User: The target is the chemotaxis protein methyltransferase Cher2: MAFTYFFRDMHTLELIIKHVVPYIAGRSKVRVWDAGCAMGPEPYSLAMLFAENLGHFAFRNFHIDATDLDASNQFGKSICEGVYKEDALRRIPRDYFKKYFQPDGMSGCFKINELIRSKVFYQRHDLLSLQPVGYGFSLVLCKNVLLHFQPSERIEVIKMFHGALAPGGYFAMEQTQKMPQEIEHLFEQVTSDGQLFRKSV

The starting design is a 74-residue minibinder: NPPKVIYQDVDDDEHYERHRPALERIVEAAERNPGEIVEERYVFEGKRYLVAGYHYRAKGEDYIAVDLDELERQ

Predicted complex (target, then binder):
Amino acid sequence: MAFTYFFRDMHTLELIIKHVVPYIAGRSKVRVWDAGCAMGPEPYSLAMLFAENLGHFAFRNFHIDATDLDASNQFGKSICEGVYKEDALRRIPRDYFKKYFQPDGMSGCFKINELIRSKVFYQRHDLLSLQPVGYGFSLVLCKNVLLHFQPSERIEVIKMFHGALAPGGYFAMEQTQKMPQEIEHLFEQVTSDGQLFRKSV
Amino acid sequence: NPPKVIYQDVDDDEHYERHRPALERIVEAAERNPGEIVEERYVFEGKRYLVAGYHYRAKGEDYIAVDLDELERQ
């Protein structure tokens, strides 16, 4: 299993909600790119957080393009099914678990409900292709992926993300990553306590 | 009071204990360098790792985020 879990790095996720929800409120269509989604906990966590903060009506327009290299082609089935063993769900807040998960059979597996599952669209994708999976994203999230790339590769991938963002769109990385100095002029860092950026040009 | 340390990629006590020396070193480095990303690369049991830390010292927040990652693709 890829090394991730539901609600990983809640501080960054809360910063995303704080800044992105006002930006996308009232928009007719909202696209998010979650680059490096592994087995699905991250995009599903993000979708649940947006569901709680957008309200029912606004959430209808929302979807996440979830991508991963997935060289062995093993992640897609797990993400699309949205079924997890109870142990994998141990970090989910109790009220979120009660609201968004339902038993799947009788063996301690749970399935994320259709409201959330229907918002996440998986495809295999290599970030080093430098071809975005789409354009006009309100948010690109890429956590715990760029550390695997050479410094020059990180710059090119982030430039691709910049090009895929809608005007005023947001880019987020893990708390222990940094925006390369060579391209920091493309973004405005919107808080002193996280790696969350808004497209400036 | 010391900052609260949040380990983001260390999901049980056994994993923490195996990497404790590197985790403790990065916490100390982050404490001395608030507002700066600190990193250390090391080899453990034949695998390459990156440990990184960031000390958030802002109004109402005083914590150190710590991330531990294996550098080889999975």

Where does it sit?

Reply: The binder's first strand and the following loop lie along target Phe3, Tyr5, Arg8, Asp9 and Arg91. Binder Tyr56 and Tyr63 cover a patch around target His11, Gln175 and Asp193, while binder Asp67 and Asp69 form salt bridges with target Arg8. All structures and binding effects here are computed, not measured.

User: Does Q8E/H15E improve the fit to the target?

Reply: No, predicted binding is about the same, so the starting design remains the running best. Binder Glu8 keeps the backbone hydrogen bond to target Tyr5 and adds bonds to target Gln175 and the Asp9 backbone, but repulsion from that aspartate may cancel the benefit. Binder position 15, in the helix, makes no lasting contact either way.

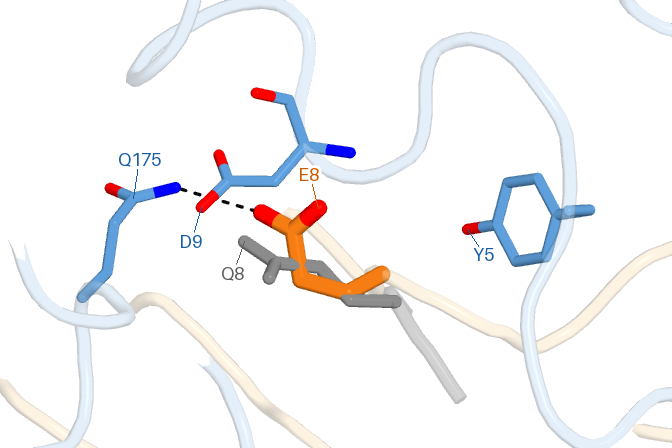
Q8E beside target Tyr5, Asp9 and Gln175, with the old side chain gray, the new one orange and target residues blue. These views use one predicted model apiece and draw its polar contacts as dashes; only those that persist from model to model count as bonds in the text.

User: Is the E39D/Y54E mutant a better binder than the running best?

Reply: No, it is predicted to be poorer. Binder Glu39 and Tyr54 only graze the target around Thr176, and the mutant cannot be placed reliably, so the contacts do not explain the loss.

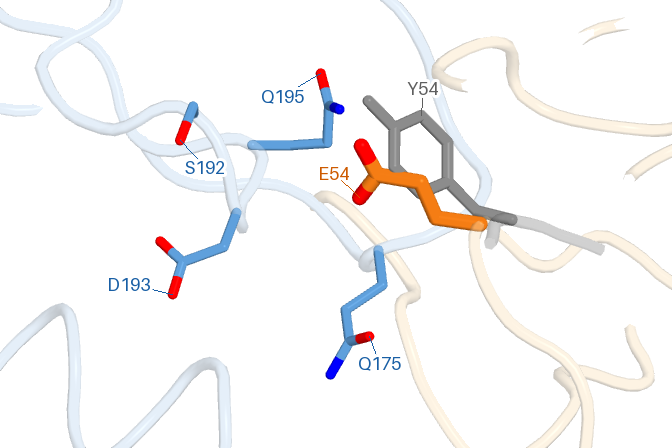
Y54E laid onto the earlier design's pose, near target Gln175, Ser192, Asp193 and Gln195.

User: How would E61Y change engagement with the target?

Reply: It weakens predicted engagement. Binder Glu61, on the fourth strand, lies near target Asp193, so removing its charge might seem helpful. The mutant's position is uncertain, however, leaving the cause open.

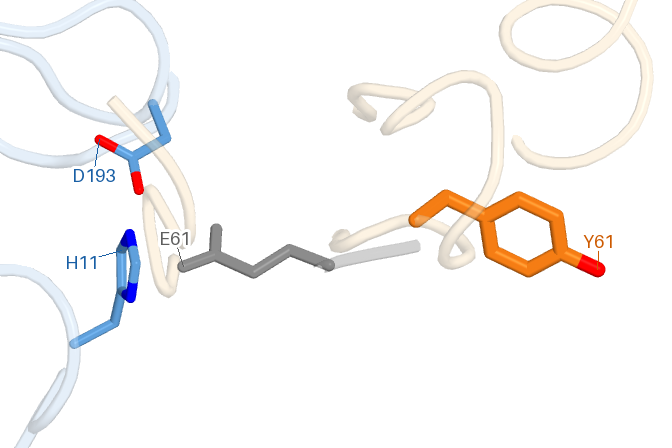
E61Y overlaid on the earlier design's pose, with target His11 and Asp193.

User: Does Y7K make the binder less effective?

Reply: Yes, it is expected to bind less effectively. Binder Tyr7 only brushes target Tyr5, and the lysine version has no dependable placement. The ring may support the binder's own first strand, though that is conjecture.

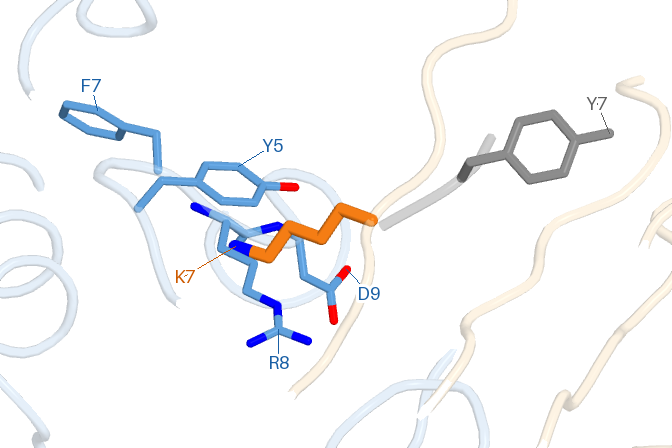
Y7K laid onto the earlier design's pose, beside target Tyr5, Phe7, Arg8 and Asp9.

User: Pick the word for binding with D9G: stronger or weaker?

Reply: Stronger, by a large predicted margin, and this becomes the running best. Binder Asp9 gives up a salt bridge to target Arg8 and packing against target Phe3. In exchange, the backbones of binder Gly9 and Val10 hydrogen-bond to target Tyr5 and Arg91, respectively. Glycine allows backbone angles that other residues resist, which probably lets this loop settle against the target.

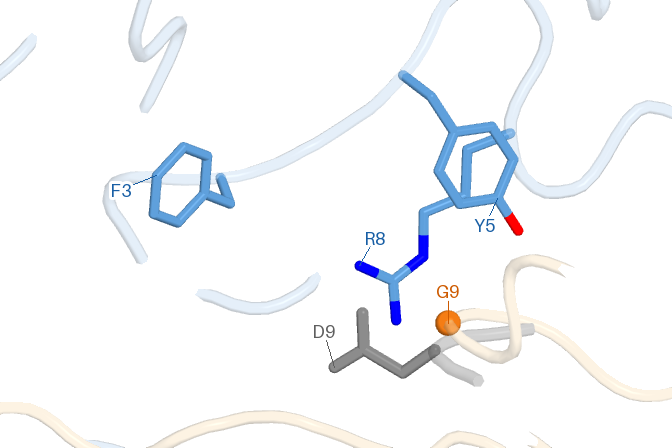
D9G with target Phe3, Tyr5 and Arg8.

User: With Gly9 carried forward, does Y56L/L71H improve complementarity?

Reply: No, modelled binding becomes far worse. On the third strand, binder Tyr56 rests against target Gln175, Asp193 and Gly194 and hydrogen-bonds to target Gln195 and the Gln175 backbone. Leucine scarcely reaches target Asp193. Binder His71 gains packing on target His148, so losing the broad ring is the likelier cause, although the mutations are not separated.

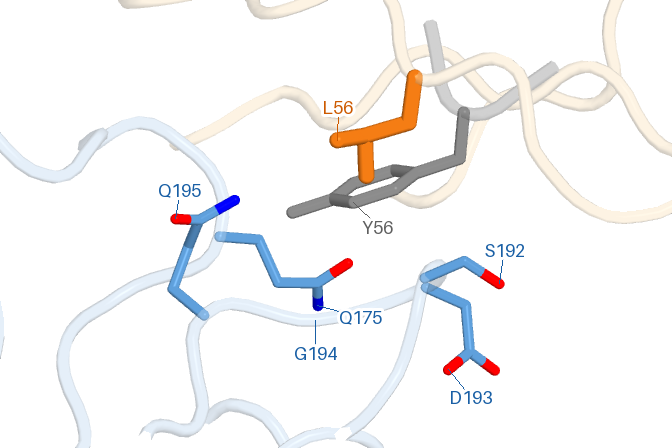
Y56L among target Gln175, Ser192, Asp193, Gly194 and Gln195.

User: Is E61Q/D69R a better binder than the running best?

Reply: No, they are predicted to be on par, and the running best stays. Binder Gln61 loses contact with target Asp193, shedding a repulsion too. Binder Arg69 replaces the salt bridge to target Arg8 with a like-charge encounter, but hydrogen-bonds to target His148 and the Asn144 backbone. The binder also shifts, so gains and losses may balance.

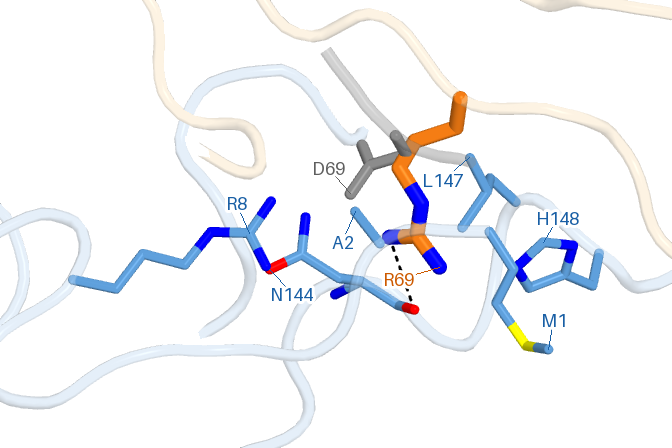
D69R near target Arg8, Asn144, Leu147 and His148.

User: What would Q8F/D11S do to engagement?

Reply: It greatly weakens predicted engagement. Binder Phe8 lies against target Asp9 and Gln175 but lacks glutamine's hydrogen bonds to target Tyr5 and the Asp9 backbone. Binder Ser11 makes backbone bonds to target Arg90 and Arg91 but loses the salt bridge to the former. Either polar loss could matter.

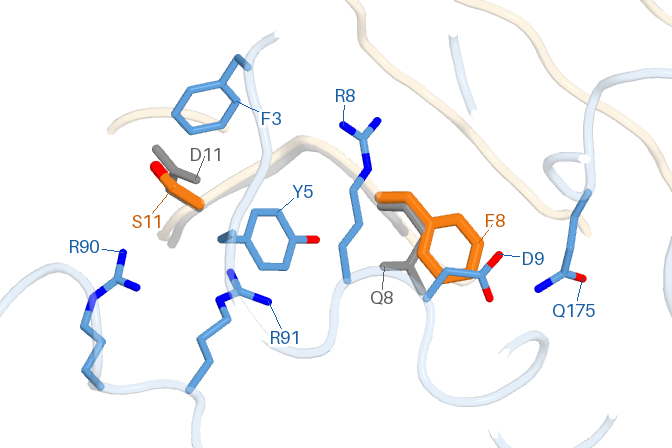
Q8F/D11S with target Tyr5, Asp9, Arg90, Arg91 and Gln175.

User: Does Y56M/D69L render the binder less effective?

Reply: Yes, computed binding falls. Binder Met56 retains only the packing on target Asp193 from tyrosine's wide footprint. Binder Leu69 touches target Ala2 and Asn144, but cannot reproduce aspartate's salt bridge to target Arg8 or hydrogen bond to Asn144. Both mutations may contribute.

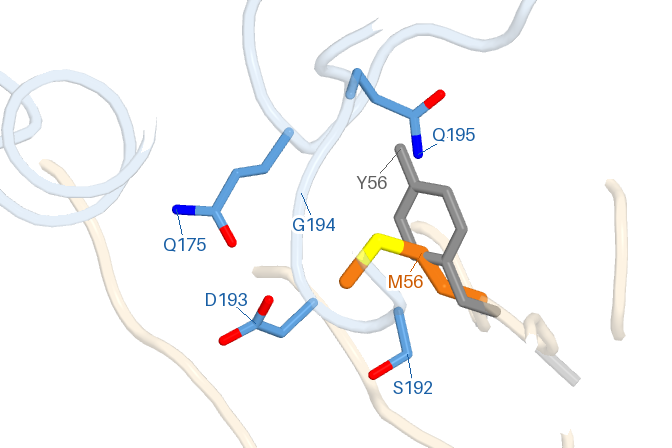
Y56M, with the old binder laid onto the new pose, near target Gln175, Asp193 and Gly194.

User: And binding with E61K/D69L: stronger or weaker?

Reply: Weaker, the predictions say. Binder Lys61 could in principle pair with target Asp193, but finds no stable partner. Binder Leu69 keeps the packing on target Asn144 and Leu147 while losing the polar bonds. Both mutants containing Leu69 fare worse, which suggests a preference for a polar side chain there without proving it.

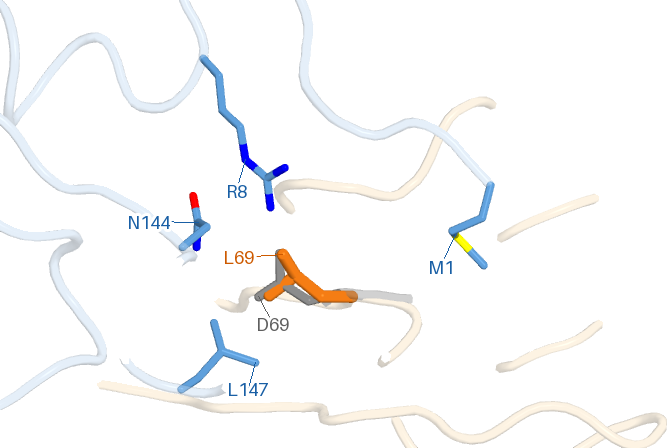
D69L beside target Met1, Arg8, Asn144 and Leu147.

User: Does D11E/Y63F improve the fit at the interface?

Reply: Yes, predicted binding improves, making this the running best. Binder Glu11 loses the salt bridge to target Arg90, but reaches target Phe3 and keeps the backbone bond to Arg91. Binder Phe63 gives up tyrosine's hydrogen bonds to target His11, Gln175 and Asp193 and leans on that aspartate instead. Packing may outweigh the lost bonds, though neither mutation can be credited alone.

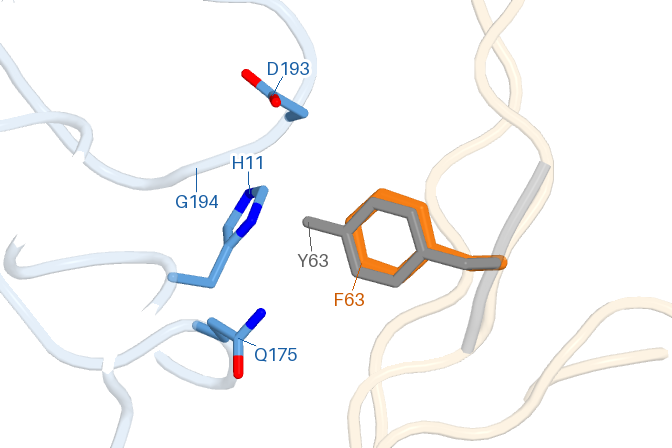
Y63F among target His11, Gln175, Asp193 and Gly194.

User: Does adding Q8E/D69N give a better binder than that?

Reply: Yes, it is predicted to be better, and both mutations carry forward. Binder Glu8 adds a hydrogen bond to target Tyr5 and packing on target Arg8. Binder Asn69 trades the salt bridge with that arginine for a hydrogen bond, still contacting target Asn144 and Leu147, so a charge appears unnecessary here. The earlier mutant containing Q8E made no headway, so the gain may come from Asn69 or the changed surroundings.

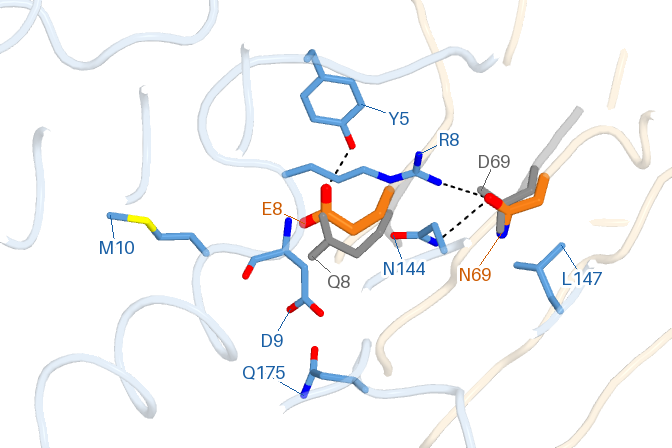
Q8E/D69N with target Tyr5, Arg8, Asp9, Asn144 and Leu147.

User: How would Y54F/E72L change engagement?

Reply: It strengthens modelled engagement and becomes the running best. Binder Phe54 exchanges a hydrogen bond to the target Ser192 backbone for packing on target Asp193. Where binder Glu72 touched only target His148, Leu72 also meets target Met1 and Ala2 and adds a backbone bond to the histidine. Neighbouring binder Arg73 gains a salt bridge with target Glu153. A better-seated tail is a plausible reason, though Phe54 may share the credit.

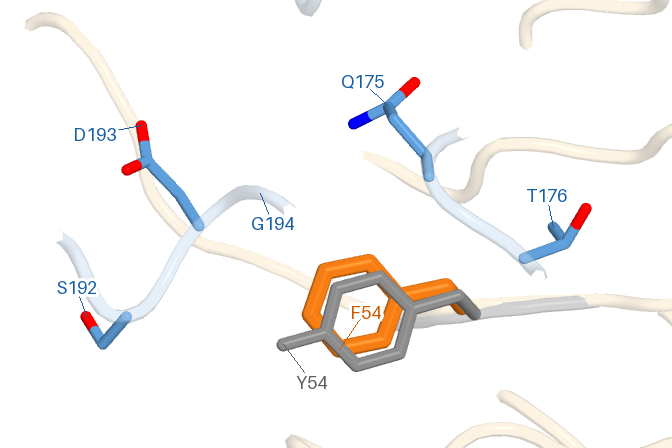
Y54F near target Gln175, Thr176, Ser192 and Asp193.

User: Does A58E/L71F make the binder less effective?

Reply: Yes, it is expected to be less effective. Binder Phe71 extends leucine's contact with target Leu147 to His148, while binder Glu58 only skims target Ser192. Elsewhere, binder Phe54 and Tyr56 lose their packing on target Asp193 and His11, respectively. The added bulk or charge may unsettle that aromatic patch.

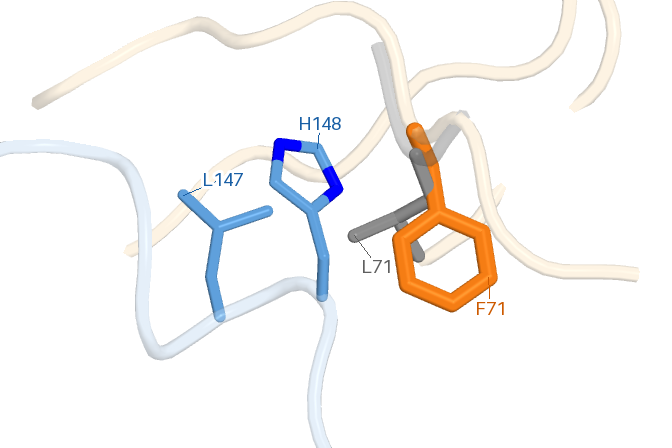
L71F beside target Leu147 and His148.

User: Which describes binding with A52T/R57K: stronger or weaker?

Reply: Neither; it is predicted to be about equal, so the running best stands. Binder Thr52 adds a hydrogen bond to target Thr176, which alanine already touched, but binder Asp67 loses its packing there, perhaps offsetting it. Binder position 57 hardly meets target Asp193 with either side chain.

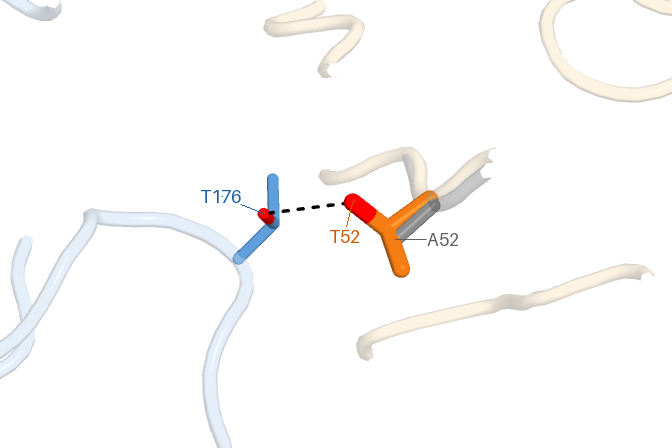
A52T against target Thr176.

User: Does E70L improve complementarity?

Reply: No, computed binding is essentially unchanged, and the mutation is not kept. Binder position 70 only grazes target His148 as either glutamate or leucine, so the hydrophobic side chain probably finds little to cover.

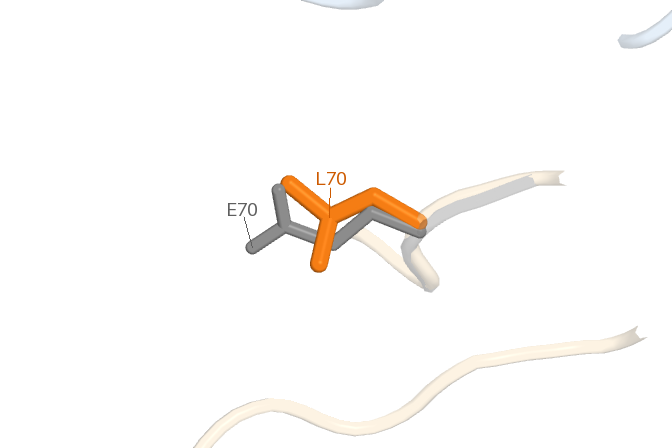
E70L, with no target residue close enough to be drawn.

User: Is G53A/A58S a better binder than the running best?

Reply: No, it is predicted to be poorer. Both third-strand positions have only glancing target contacts before and after. However, binder Phe54, Tyr56 and Leu71 lose packing on target Asp193, His11 and Leu147, respectively. Tyr56 gains other contacts, so an indirect disturbance is only a tentative explanation.

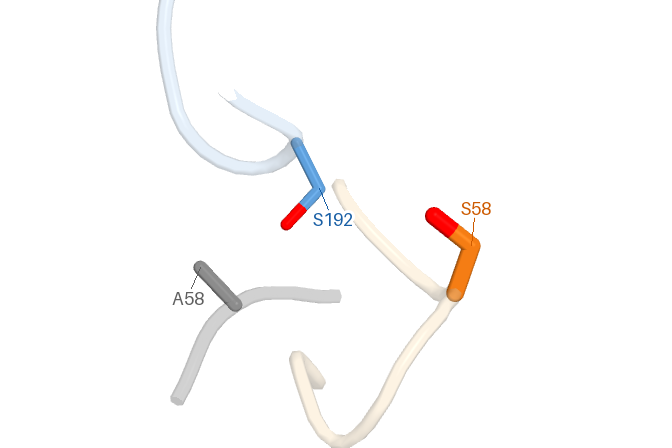
A58S near target Ser192, with the old binder laid onto the new pose.

User: Which design comes out best overall?

Reply: The one carrying Q8E/D9G/D11E/Y54F/Y63F/D69N/E72L, which is predicted to bind far better than the start and has a confidently modelled interface.

Its sequence is: NPPKVIYEGVEDDEHYERHRPALERIVEAAERNPGEIVEERYVFEGKRYLVAGFHYRAKGEDFIAVDLNELLRQ

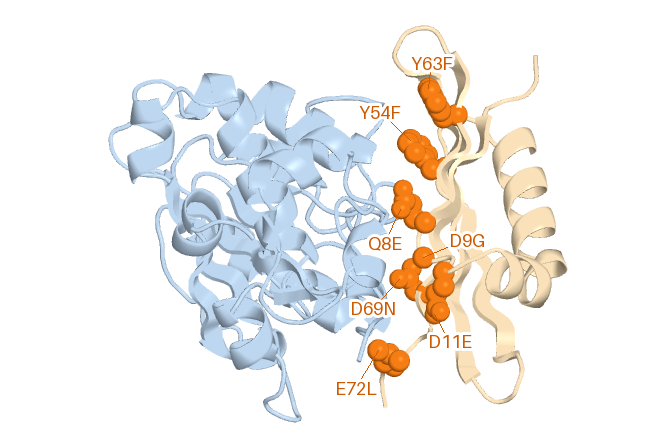
The final complex, with the target pale blue, the binder pale orange and side chains that differ from the start as orange spheres.

User: What does this target want from a binder?

Reply: The predictions favor close hydrogen bonding between binder positions 8 to 11 and target Tyr5, Asp9, Arg90 and Arg91. Glycine at binder position 9 is the clearest single gain, and the best design flanks it with Glu8 and Glu11.

Around target His11, Gln175 and Asp193, they favor aromatic packing from binder Tyr56, with phenylalanine accepted at 54 and 63. Binder Ile37, Ala52 and Ala65 add nonpolar contact along target Gln175 to Lys178. Target Arg8 and Asn144 get polar partners in binder Asp67 and Asn69, while binder Leu71 and Leu72 cover target Leu147 and His148, and binder Arg73 pairs with target Glu153.

The predictions argue against lysine at binder position 7 and tyrosine at 61. Less certainly, because the evidence comes from paired mutations, they also disfavor replacing Tyr56 with an aliphatic side chain, placing glutamate at 54 or leucine at 69, combining Phe8 with Ser11, and enlarging Gly53, Ala58 or Leu71.